Designing a minibinder for a Verrucomicrobiota glycosyltransferase

A phenylalanine on a helix offers the one aromatic ring at this site on the target, a glycosyltransferase from Verrucomicrobiota. Around it lie a methionine, several leucines and a few charged residues. None of the binders here has been made or tested; their structures and binding effects are predictions.

Target sequence: MSAHARRLVVFLKAPRTGSVKTRLAETLGAEPACAAYRQLVETLLVHLAPLHAVELCFTPADASAEITPWLRNDWSAANQADGDLGERLHAAFTEHFLSDAERVVIIGSDCPAVTATDIEDAWLALEGHDVVLGPALDGGYWLIGLRAPQPALFSGMPWSTNAVFAETMHRARESDLRVALLRELSDVDTAADWERWLKHTSLNSNLSHAGLENT

Starting binder, 72 residues: MNEVIVKVPEEDYFVFRVVLPDGFRYVVEGFKDGDDLYVDPKLNEGIDKEEAYEISYEALKEVVKEYEEENN

Predicted structure:
Amino acid sequence: MSAHARRLVVFLKAPRTGSVKTRLAETLGAEPACAAYRQLVETLLVHLAPLHAVELCFTPADASAEITPWLRNDWSAANQADGDLGERLHAAFTEHFLSDAERVVIIGSDCPAVTATDIEDAWLALEGHDVVLGPALDGGYWLIGLRAPQPALFSGMPWSTNAVFAETMHRARESDLRVALLRELSDVDTAADWERWLKHTSLNSNLSHAGLENT
Amino acid sequence: MNEVIVKVPEEDYFVFRVVLPDGFRYVVEGFKDGDDLYVDPKLNEGIDKEEAYEISYEALKEVVKEYEEENN
Repeated sequence: MSAHARRLVVFLKAPRTGSVKTRLAETLGAEPACAAYRQLVETLLVHLAPLHAVELCFTPADASAEITPWLRNDWSAANQADGDLGERLHAAFTEHFLSDAERVVIIGSDCPAVTATDIEDAWLALEGHDVVLGPALDGGYWLIGLRAPQPALFSGMPWSTNAVFAETMHRARESDLRVALLRELSDVDTAADWERWLKHTSLNSNLSHAGLENT
Repeated sequence: MNEVIVKVPEEDYFVFRVVLPDGFRYVVEGFKDGDDLYVDPKLNEGIDKEEAYEISYEALKEVVKEYEEENN
């Protein structure tokens, strides 16, 4: 359990063939889709590497050994709770607040463009706001941060719809919560998303051919 | 080409997406205080900040106008 007042939780899955990126697998096959997921996660974790107080919150529960190689610095690992996404998010926030966290940020693993600066900006926003959200292009959010437990934001949410961000905003404002917004990002989920990501990665690799791309 | 994501009319608050002709897009928070309008575009890069403010302000004027016409 981290002793830090500010925490980052990264929701992710063990990189098991057939269990990750199933939509992408319809085009690429299950093994290449799993390799793509692993690459996306590892890219994200490189971007987050400067941060402390990071927890890799993983599923399924028996996957600890598969997650351990991704730990860095003082990072920790924990199992996701059971239930729908809302129950899992609320449980994660609650556990951290019970262990004396003051500001907790949760992100998914599908957006490799997230940076350590994005996380610092989220923590800073929580100094003056009760909620911080990073809106996702698909109508969800790639980031949510809180200063205290907020079960109303998670209970009965239509998680599989494009209305999640708007509904979350509605509930937060009905409860008189101050909400800060970050930039919009999009997940790498479809074959088209993956192809665009590969072109970006190939271009960056070519530009840094003589040296390493660091930061 | 603006897409309204959130309307909270009781608080004169709007969240909308601006889409530029080259396909670049960003989210804007819009506020109305009496006759005054304020915008906070959530930018990464790809557009001059002052230009983004000007575009976002004009977009908010249209969002507010459409809402007021729908509710009158």

Residues numbered above 100 are the target's, and the rest are the binder's. At the start, the binder's first strand lays Ile5 and Val6 against Phe165. On its second strand, Tyr13 meets Met169 and Arg173, Val15 meets Leu181, and Arg17 pairs with Glu184. Each variant is built from and compared with the working design, the best so far.

Problem: What does E10S do to target engagement?

Solution: Predicted engagement is much weaker, and the change is dropped. Glu10 sits in a loop without a lasting target contact, yet with serine the binder has no reliable placement. The contacts do not explain this loss.

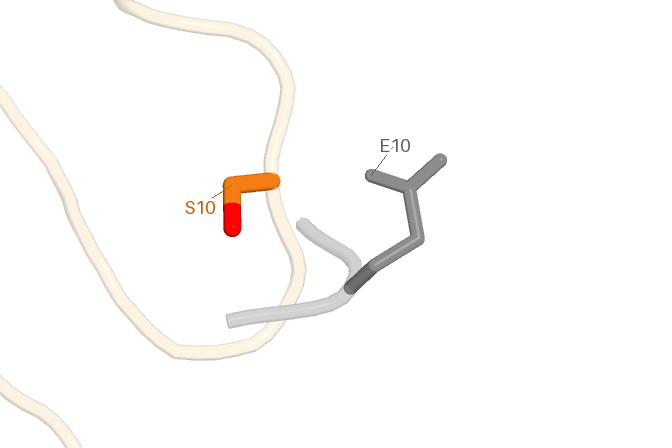
E10S overlaid on the earlier pose, with the old side chain gray and the new one orange; target residues, blue elsewhere, are too distant to appear. Each close-up shows one of several predicted models, with close polar atoms joined by dashes; the text counts only contacts that most of the models share.

Problem: I5V with R25F: keep or toss?

Solution: Either, since predicted binding is about the same; the working design stays. Valine preserves the first strand's contact with Phe165. On the third strand, Arg25 only grazes Leu137 and Glu184, whereas phenylalanine rests against both and Leu185. The added packing brings the pair no net benefit.

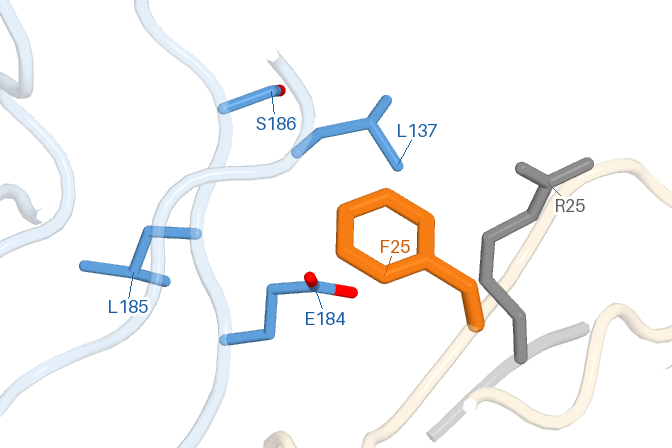
R25F with target Leu137, Glu184, Leu185 and Ser186.

Problem: How would E29D change the binder's engagement?

Solution: It is predicted to weaken engagement greatly and is discarded. Glu29, on the third strand, lies against Leu181. Aspartate keeps the charge but is one carbon shorter, and the binder's position becomes uncertain, so charge alone seems insufficient here.

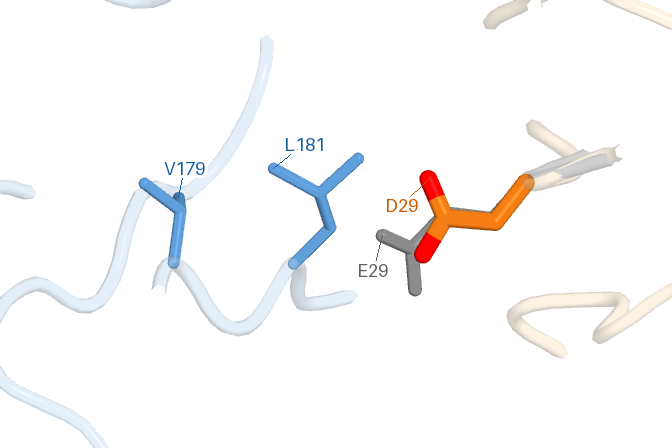
E29D with target Val179 and Leu181.

Problem: Is the I5S variant likely to gain or lose affinity?

Solution: It is expected to lose a great deal, so isoleucine stays. With serine, no dependable complex emerges. Isoleucine and valine both reach Phe165, and a small polar residue probably covers that ring poorly and supports the first strand less well.

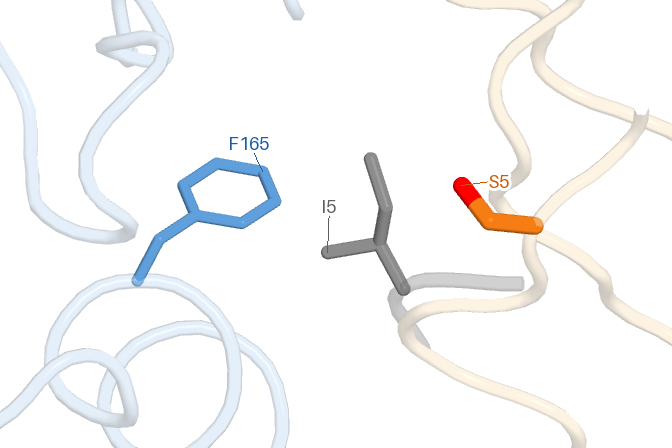
I5S overlaid on the earlier pose, with target Phe165.

Problem: What follows for engagement from E11Q with R17W?

Solution: Computed engagement is far weaker, and neither change is kept. Glu11 in a loop and Arg17 on the second strand form salt bridges with Arg173 and Glu184, respectively. Removing both charges may be why the binder finds no settled position, though neither change can be blamed alone.

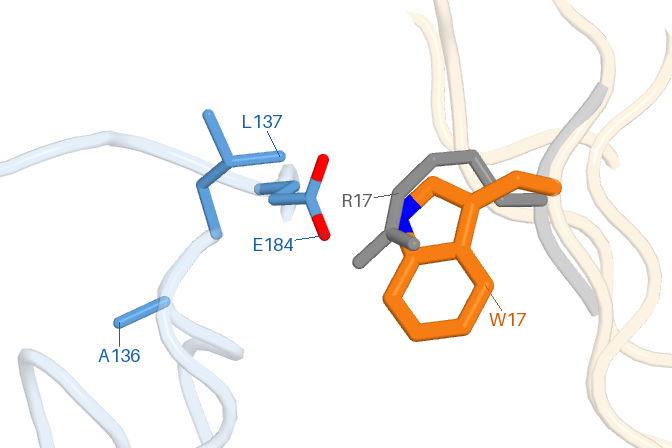
R17W overlaid on the earlier pose, with target Ala136, Leu137 and Glu184.

Problem: E29V: keep or toss, binding-wise?

Solution: Toss; predicted binding worsens. Valine favors strands and might seem a natural replacement for glutamate beside the nonpolar Leu181, but the modelled placement becomes unreliable. Hydrophobicity alone apparently does not satisfy this position.

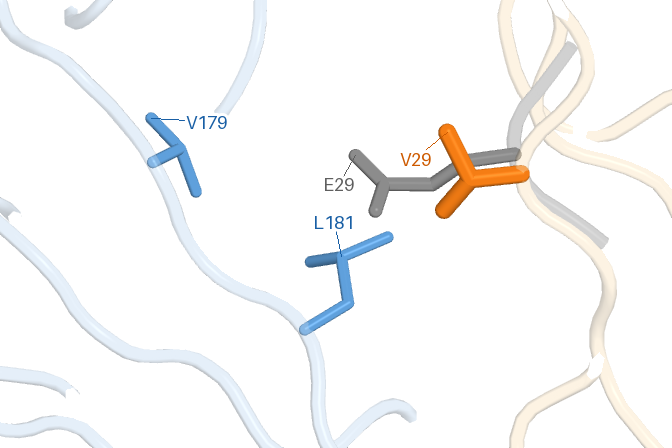
E29V with target Val179 and Leu181.

Problem: How would E29Y with N44Y affect engagement?

Solution: The pair sharply weakens modelled engagement and is dropped. Glu29 touches Leu181, while the loop residue Asn44 hydrogen-bonds to Arg183. With two tyrosines, no clear binding arrangement appears. Crowding or a lost hydrogen bond could be responsible, but the two changes cannot be separated.

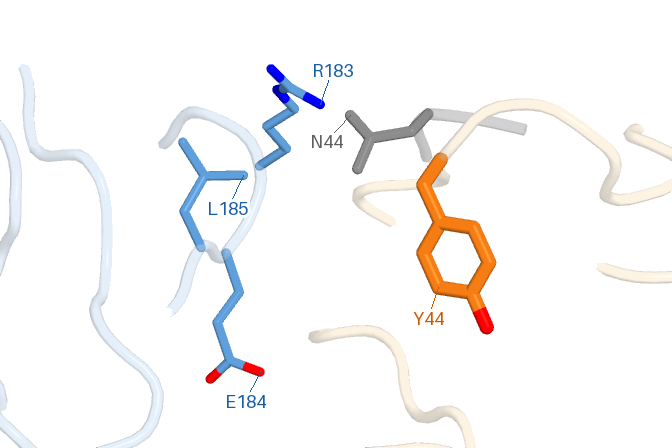
N44Y overlaid on the earlier pose, with target Arg183, Glu184 and Leu185.

Problem: Should V15M gain or lose affinity?

Solution: A large loss is predicted, so valine stays. Val15 meets Leu181 from the second strand, and methionine leaves the docking in doubt. A short, branched side chain probably fits here better than a long, flexible one.

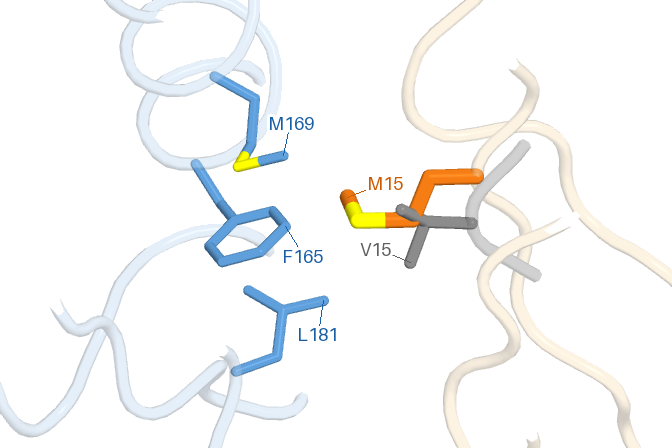
V15M with target Phe165, Met169 and Leu181.

Problem: What consequence does E11D have for engagement?

Solution: Essentially none is predicted, and the working design stands. Aspartate makes the same salt bridge to Arg173 as glutamate, suggesting that this loop accommodates either length of acidic side chain.

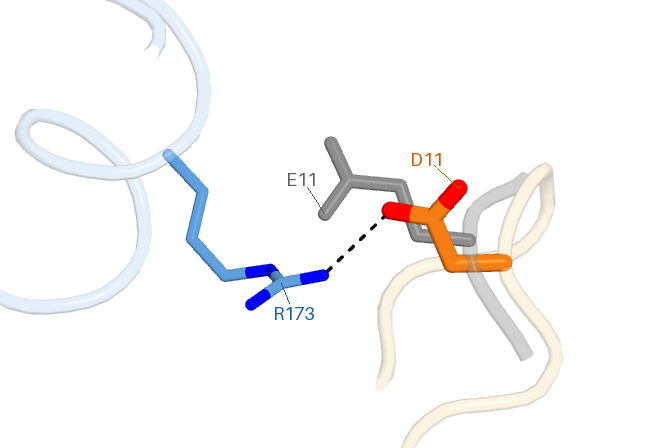
E11D with target Arg173.

Problem: P9Q with F24Q: keep or toss?

Solution: Keep; predicted binding improves, and this becomes the working design. Neither position, on the first and third strands respectively, holds a persistent target contact before or after, but the interface rearranges. Val8 takes over Met169 from Val6, Glu10 replaces Glu11 as the salt-bridge partner of Arg173, and Val15 gains Phe165 as Ile5 loses it. Removing proline may let the first strand shift, although neither change is tried alone.

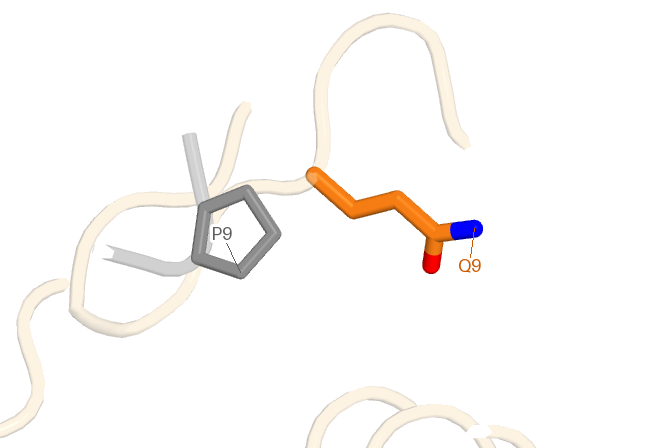
P9Q, with the earlier binder overlaid on the variant's pose and no target residue near enough to draw.

Problem: How would R17K with G46D change engagement?

Solution: Predicted engagement falls steeply, and both changes are discarded. Lysine preserves the salt bridge to Glu184 but loses arginine's packing against Leu137 and its hydrogen bond to that residue's backbone. Loop position 46 has no lasting target contact either way. Losing Leu137 may matter, though replacing a flexible glycine could also strain the loop.

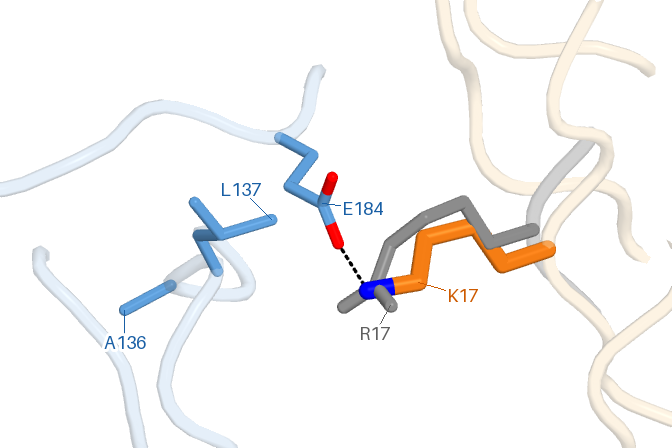
R17K with target Ala136, Leu137 and Glu184.

Problem: Is E10S likely to gain or lose affinity in this working design?

Solution: It is predicted to gain affinity and is carried forward. Glu10 leans on Arg173 and pairs with its charge, whereas serine offers it a hydrogen bond. That exchange does not obviously explain a gain. The same change fares very badly in the starting binder, so its effect appears to depend on the rearranged surroundings.

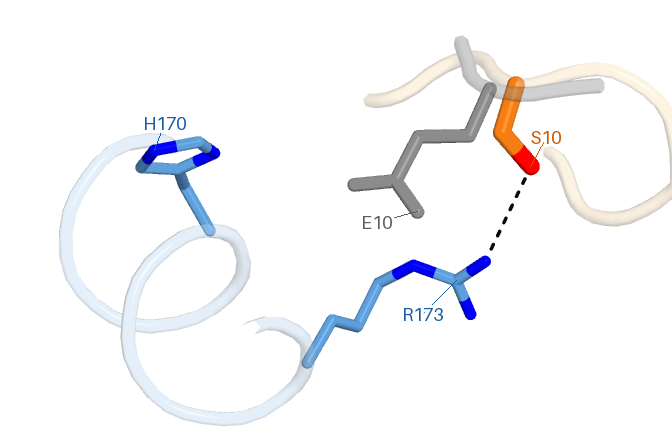
E10S with target His170 and Arg173.

Problem: What does E29D do to engagement in this working design?

Solution: Modelled engagement is again far weaker, so glutamate stays. Glu29 still rests against Leu181, and aspartate leaves the binder without a trustworthy placement. The shorter side chain may hold its charge too near that nonpolar surface.

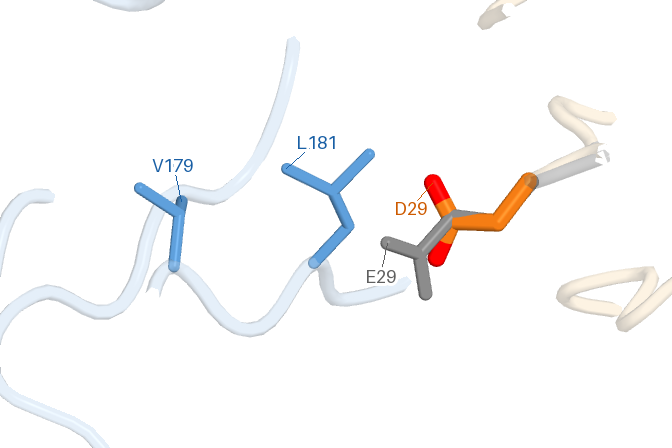
E29D overlaid on the earlier pose, with target Val179 and Leu181.

Problem: K7L: keep or toss?

Solution: Keep; computed binding improves, and leucine joins the working design. Both residues meet Phe165 from the first strand. Leucine probably suits the aromatic ring better because it supplies a branched nonpolar surface without lysine's charge.

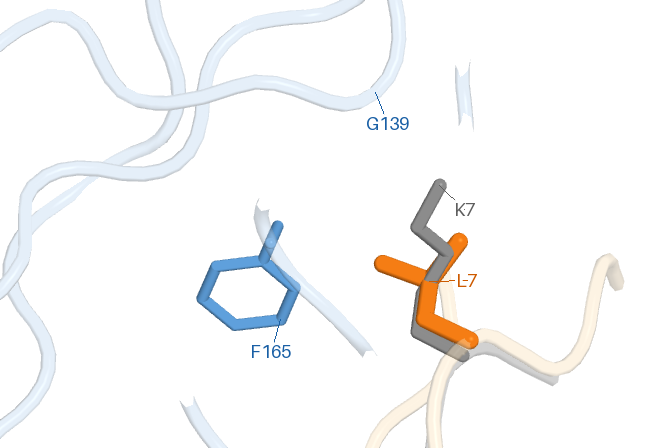
K7L with target Gly139 and Phe165.

Problem: How would I5V with E29P alter engagement?

Solution: The pair strengthens predicted engagement, and both changes are kept. Position 5 now lacks a persistent target contact with either residue, while proline retains glutamate's contact with Leu181. Its compact, uncharged ring may fit there and steady the backbone in a way valine does not, but neither change can take sole credit.

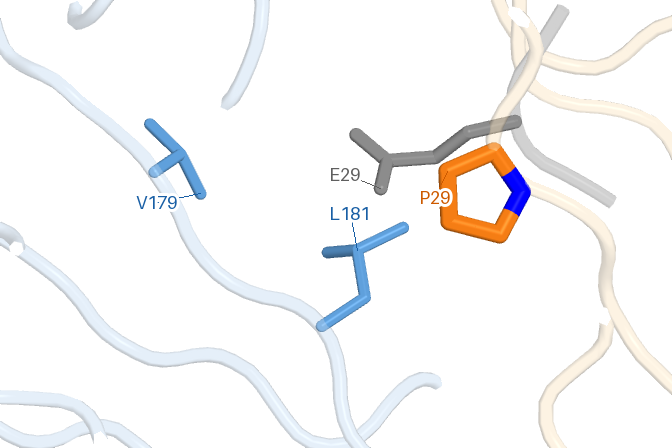
E29P with target Val179 and Leu181.

Problem: Should the R17Y variant gain or lose affinity?

Solution: A large loss is expected, so arginine stays. Tyrosine touches and hydrogen-bonds to Glu184 but gives up the salt bridge and the contact with Leu137. Arg25 picks up a salt bridge to Glu184, yet Val8 loses Ala166, Val15 loses Phe165, and Asp12 no longer pairs with Arg173. Arg17 seems to help seat the whole sheet.

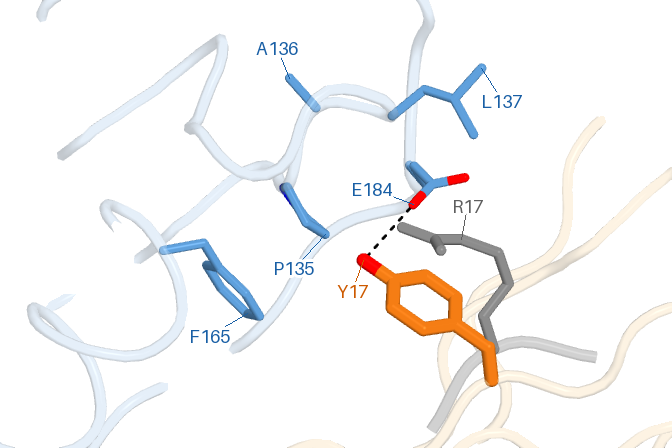
R17Y with target Pro135, Ala136, Leu137, Phe165 and Glu184.

The best design overall carries I5V, K7L, P9Q, E10S, F24Q and E29P. It is predicted to bind far better than the starting binder, and its interface is modelled with confidence.

Final binder: MNEVVVLVQSEDYFVFRVVLPDGQRYVVPGFKDGDDLYVDPKLNEGIDKEEAYEISYEALKEVVKEYEEENN

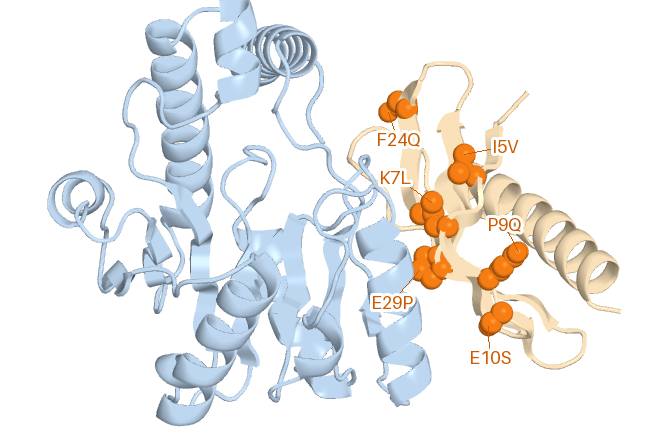
The final complex, with the target pale blue, the binder pale orange and the side chains that differ from the start as orange spheres.

The predictions favor nonpolar side chains against the target's helix: Leu7 on Phe165, Val8 on Ala166 and Met169, and a compact Val15 between Phe165 and Leu181. Tyr13 covers Met169 and Arg173, and Asp12 supplies that arginine's acidic partner. Position 17 favors arginine, which both pairs with Glu184 and lies against Leu137. On the third strand, Arg25 meets Leu137, Val27 meets Pro135 and Glu184, and Pro29 meets Leu181. Lys42 runs along Leu181 through Arg183, while the small polar Asn44 hydrogen-bonds to Arg183 and the backbone of Glu184.

The same predictions argue against replacing Arg17, putting methionine at 15, putting aspartate or valine at 29, or facing Phe165 with serine. They also favor exploring positions that do not touch the target, and revisiting a rejected change once the interface has shifted.